The target is an MMB_0454 family protein from the Mycoplasmatota. The sequence used here may be just one domain of it.

Target sequence: MNYVIVNYGLNQVYTVYKQAFIQTIKAVFSKNPNVKLENNIEIKFNSTNTNISMILSFFTIENKKDFTTIFNNLINSLKETINLLIGTEPENISLLYKGKIANKKN

The site combines a helix (the target's F67, T68, F71, N72 and I75), strand residues (F58 and N92 through Y97) and loop residues (D66 and K98 through K100). The binder is a helical minibinder of 81 residues.

Starting design: PSAAERKKAAAELSKILDEVADLMEKGELTDAVKERYSARAAEVLKGFPEIVETVKNIMKYQGGYGDKLLQFLLNAYQLLQ

All structures and binding outcomes here are computed, not measured. Each variant makes one swap in the template, the best design so far, and is compared with it.

Q: What does L70R do in the binder's fourth helix?

A: It gives a far poorer predicted binder. L70 rests against the target's Y97, but with arginine the model finds no reliable pose. A long, charged side chain probably suits this aromatic surface badly.

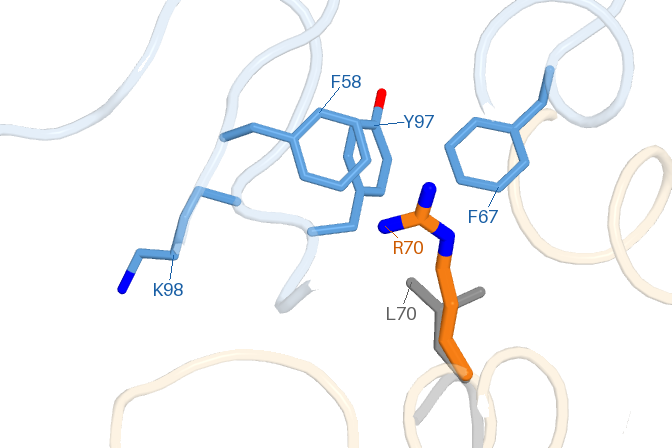
L70R laid onto the template's pose near the target's F67 and Y97, with the old side chain gray, the new one orange and target residues blue. These views use one predicted model apiece and draw its polar contacts as dashes; the discussion ignores those that don't recur across predictions.

Q: How does Y65P fare in the loop before that helix?

A: The variant is far inferior by the score. Y65 lies against the target's L96, and the proline version has no dependable placement. Proline both removes the ring and restricts the backbone, and either could be responsible.

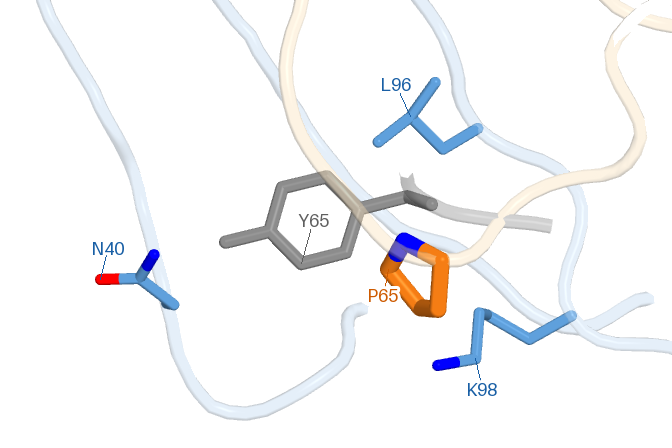
Y65P with the target's N40, L96 and K98.

Q: What happens with L70N in the fourth helix?

A: Binding is much less likely, by the model. Asparagine is close to leucine in size, yet no convincing pose replaces the one against the target's Y97. This suggests that the position needs nonpolar character as well as fit.

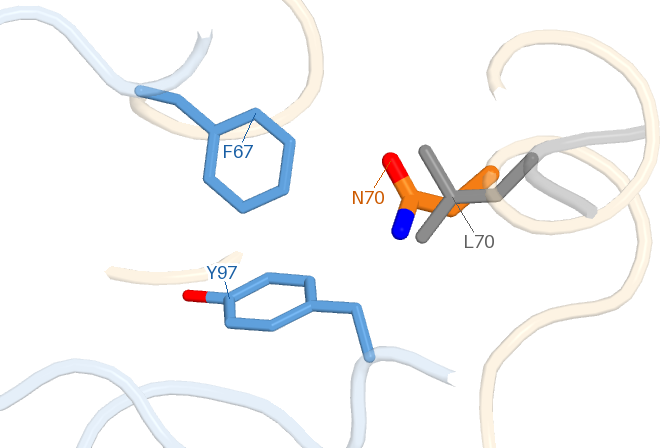
L70N beside the target's F67 and Y97.

Q: Farther along that helix, what comes of Y77T?

A: Predicted binding is far poorer. Y77 touches the target's F71 and N72 and hydrogen bonds to N72, whereas the threonine variant cannot be placed with confidence. Threonine keeps a hydroxyl but probably lacks the reach and broad face for these jobs.

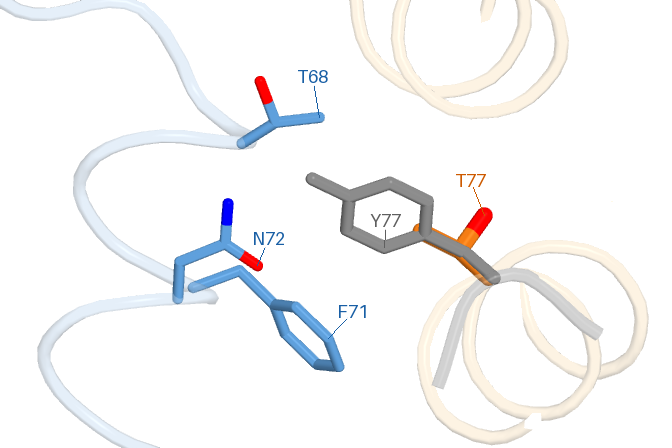
Y77T laid onto the template's pose, with the target's T68, F71 and N72.

Q: And L74N, in the middle of the same helix?

A: By the score, it is greatly inferior. L74 nestles against the target's F67 and F71, and with asparagine the pose becomes uncertain. An amide here would likely give up water without finding hydrogen-bond partners among the rings.

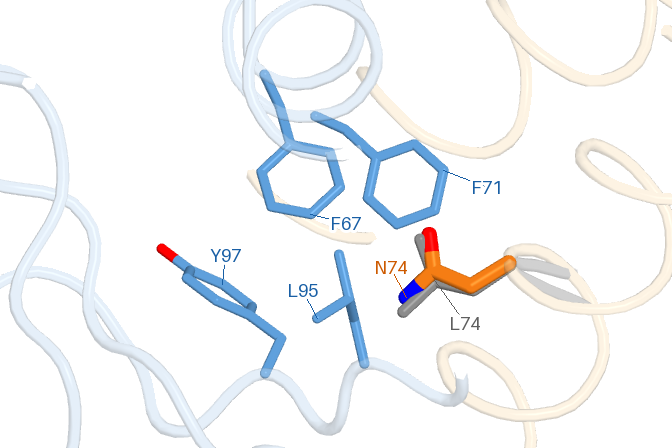
L74N laid onto the template's pose near the target's F67, F71, L95 and Y97.

Q: What is the effect of L17F in the binder's first helix?

A: This variant is much less likely to bind, by the model. L17 sits against the target's F67 and T68, and phenylalanine yields no trustworthy pose. Both side chains are hydrophobic, so the ring's bulk or shape is the probable difficulty.

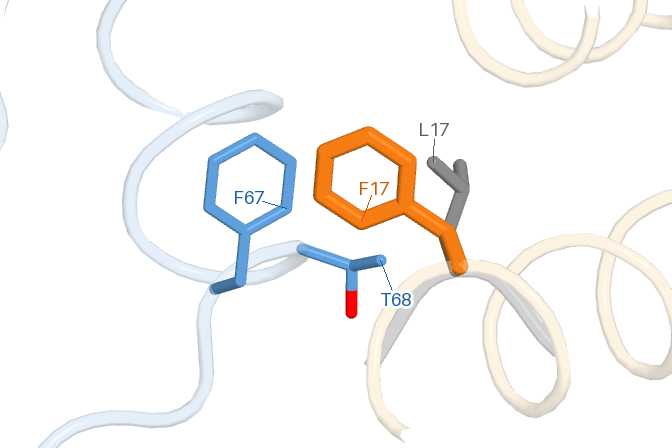
L17F laid onto the template's pose beside the target's F67 and T68.

Q: Where does L70Y leave the design?

A: It is a poorer predicted binder, so the starting design remains the template. Tyrosine could in principle stack on the target's Y97, which leucine touches, but no reliable pose emerges. The space may favor a compact, nonpolar side chain.

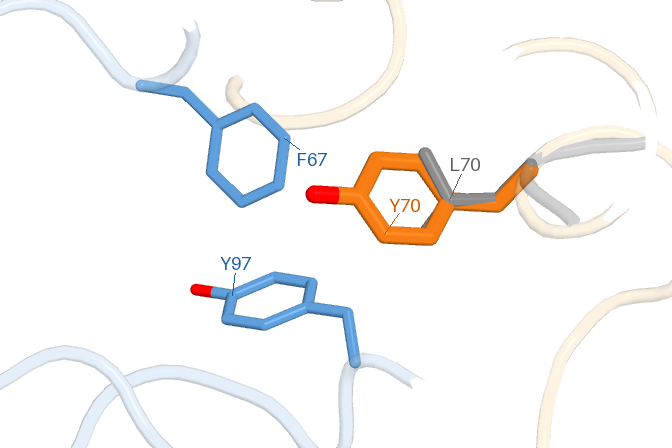
L70Y laid onto the template's pose, with the target's F67 and Y97.

Q: What does I58R bring to the third helix?

A: The variant is superior by the score and becomes the template. I58 only grazes the target's N92 and S94, while arginine hydrogen bonds to N92. A long polar side chain plausibly suits this polar stretch of strand. The gain comes even though the binder's Q71 loses its hydrogen bond to the backbone of the target's L95.

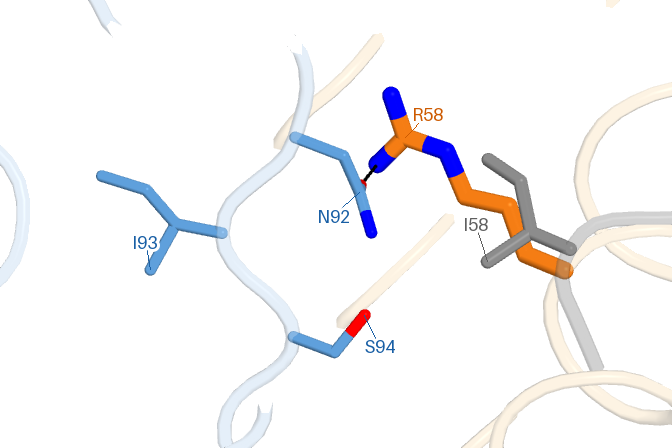
I58R near the target's N92, I93 and S94.

Q: With R58 in place, how does L70R perform?

A: It is far inferior by the score. Leucine's contact with the target's Y97 again gives way to an uncertain pose, so R58 does not make up for the apparent cost of a charge here.

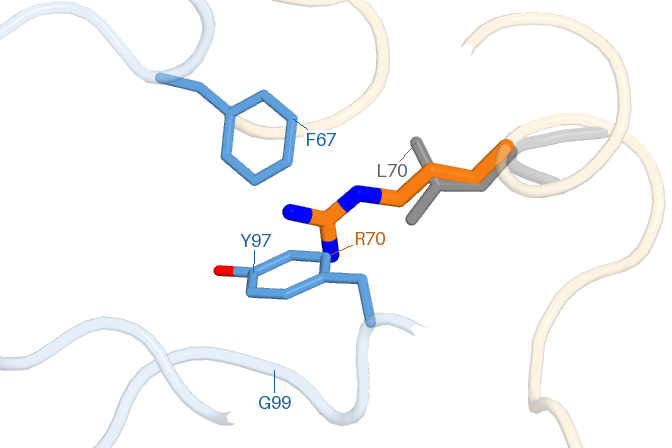
L70R laid onto the template's pose near the target's F67, Y97 and G99.

Q: What follows from E25D in the first helix?

A: It makes a far better predicted binder and is carried forward. Like glutamate, aspartate lies against the target's K100 and forms a salt bridge with it, but it also hydrogen bonds to the target's Y97. Being one carbon shorter, it may hold the charge in a better position, with less flexibility to lose on binding.

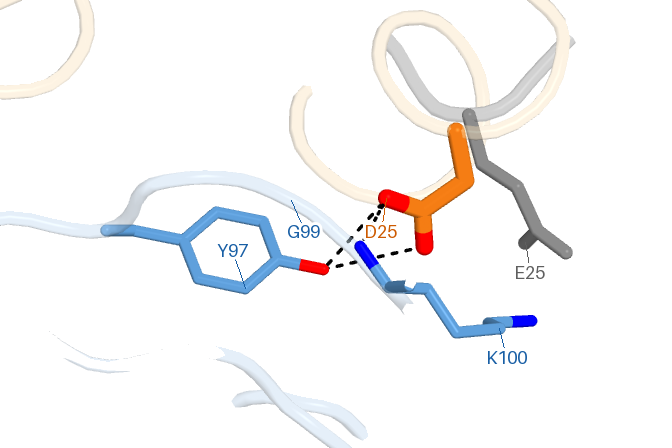
E25D with the target's Y97, G99 and K100.

Q: How about D18V, also in the first helix?

A: The design is less likely to bind, by the model. D18 sits close to the like charge of the target's D66, but it hydrogen bonds to the target's T68 side chain and to the backbone of F67 and T68. Valine merely brushes T68. The binder's D25 also loses its salt bridge, and Y77 its contact with the target's T68. The hydrogen bonds seem worth more than relief from repulsion.

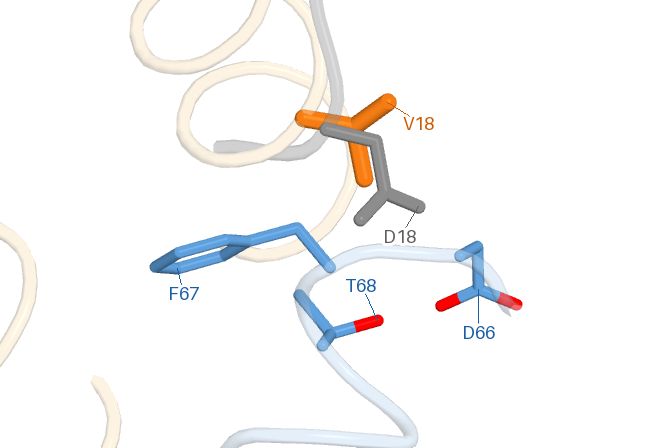
D18V beside the target's D66, F67 and T68.

Q: What does G66A do in the loop before the fourth helix?

A: This is a better predicted binder and the new template. Glycine has no steady target contact, whereas alanine touches the target's K98 and makes a backbone-to-backbone hydrogen bond with Y97. The binder's G64 gains a backbone hydrogen bond to that same lysine, and L17 and L70 gain contact with the target's F67. Alanine may steady the loop along the strand.

There are losses too: the binder's D25 and R58 give up their hydrogen bonds to the target's Y97 and N92, and Y65 leaves the target's L96. Those contacts appear to be dispensable in this arrangement.

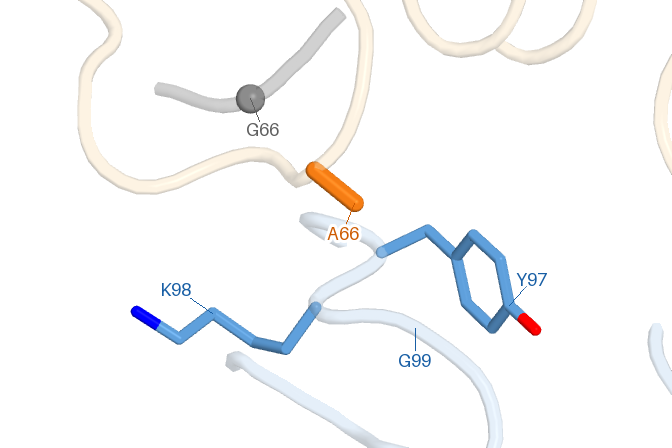
G66A, with the old binder laid onto the new pose, near the target's Y97, K98 and G99.

Q: On this template, what is the result of L70Y?

A: It is inferior by the score. Tyrosine touches the target's F67 and Y97 just as leucine does, but the binder's L17 loses contact with F67. The larger ring may disturb the packing around it.

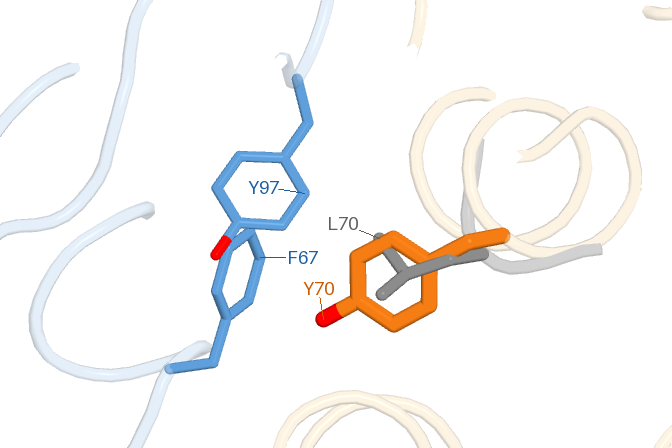
L70Y beside the target's F67 and Y97.

Q: How does Q78Y turn out near the end of the fourth helix?

A: By the model, binding becomes less likely. Tyrosine keeps glutamine's hydrogen bond to the backbone of the target's I93 and trades contact with F71 for I75, N92 and I93. The binder's D25 and R58 regain their hydrogen bonds, but G64 and A66 lose theirs, and L70 parts from the target's F67. The ring may shift the binder, gaining local contact at the loop's expense.

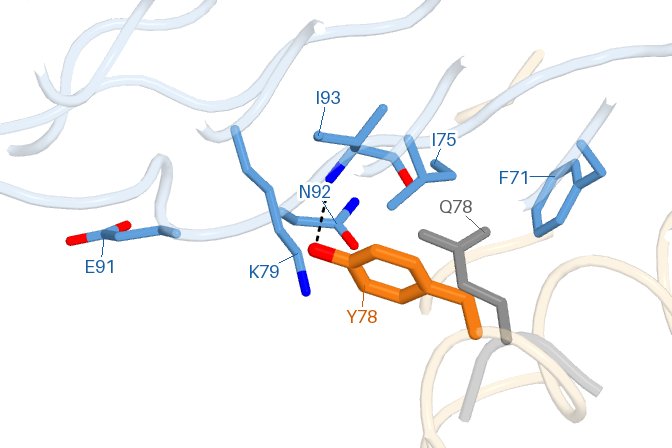
Q78Y with the target's F71, I75, N92 and I93.

Q: Back in the loop, what comes of A66Y?

A: The variant is a poorer predicted binder. Tyrosine retains both the backbone hydrogen bond with the target's Y97 and the contact with K98, and the binder's R58 bonds to the target's N92 again. These contacts do not explain the decline.

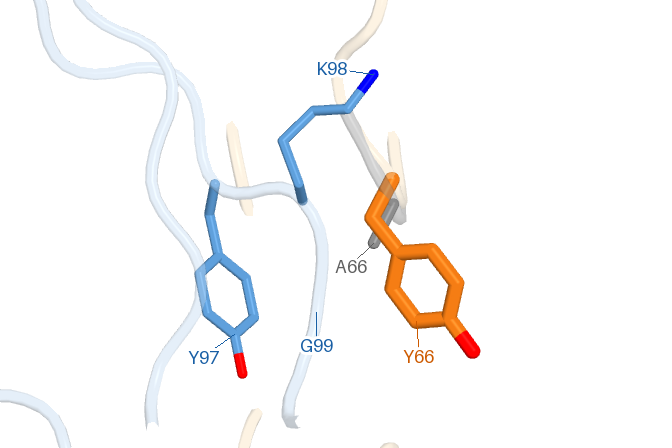
A66Y near the target's Y97, K98 and G99.

Q: What does L17F do alongside R58, D25 and A66?

A: By the score, it is far inferior. Leucine fits against the target's F67 and T68, and phenylalanine once more leaves no credible pose. The repeat supports a limit on size or shape here.

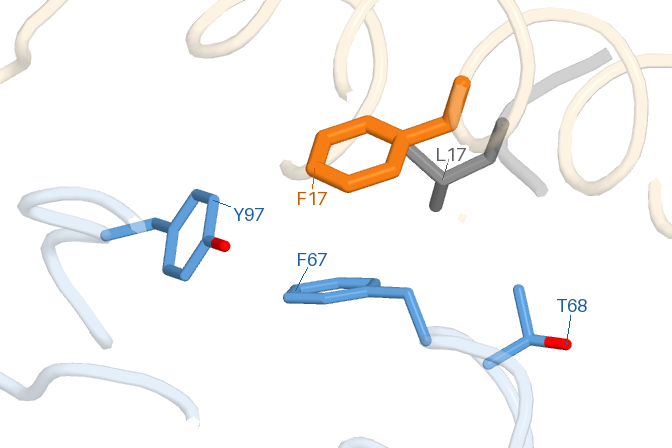
L17F laid onto the template's pose, with the target's F67, T68 and Y97.

The best design overall is E25D+I58R+G66A, a far better predicted binder than the start, with a confidently modelled interface.

Final design: PSAAERKKAAAELSKILDEVADLMDKGELTDAVKERYSARAAEVLKGFPEIVETVKNRMKYQGGYADKLLQFLLNAYQLLQ

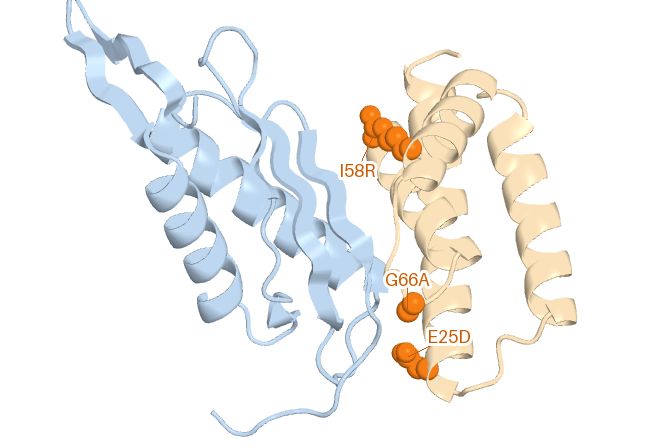
The whole final complex, with the target pale blue, the binder pale orange and the side chains that differ from the start as orange spheres.

The predictions favor a binder that covers the target's F67, F71 and Y97 with compact nonpolar side chains, here leucines at binder positions 17, 70 and 74. Next to them, the binder's Y77 offers a ring to the target's F71 and a hydrogen bond to N72.

Around this core, the predictions favor well-placed polar groups: the binder's D18 at the target's F67 and T68, the short acid D25 by the target's K100, and the binder's Q71 and Q78 along the strand backbone. Arginine is preferred to isoleucine at binder position 58, although its hydrogen bond does not persist. Alanine does best of the residues tried at binder position 66, where the loop pairs with the target's backbone.

In the binder, the predictions argue against arginine at 70, asparagine at 70 or 74, phenylalanine at 17, and tyrosine at 66, 70 or 78. They also disfavor proline at 65, threonine at 77, and giving up the hydrogen bonds of D18 for a valine.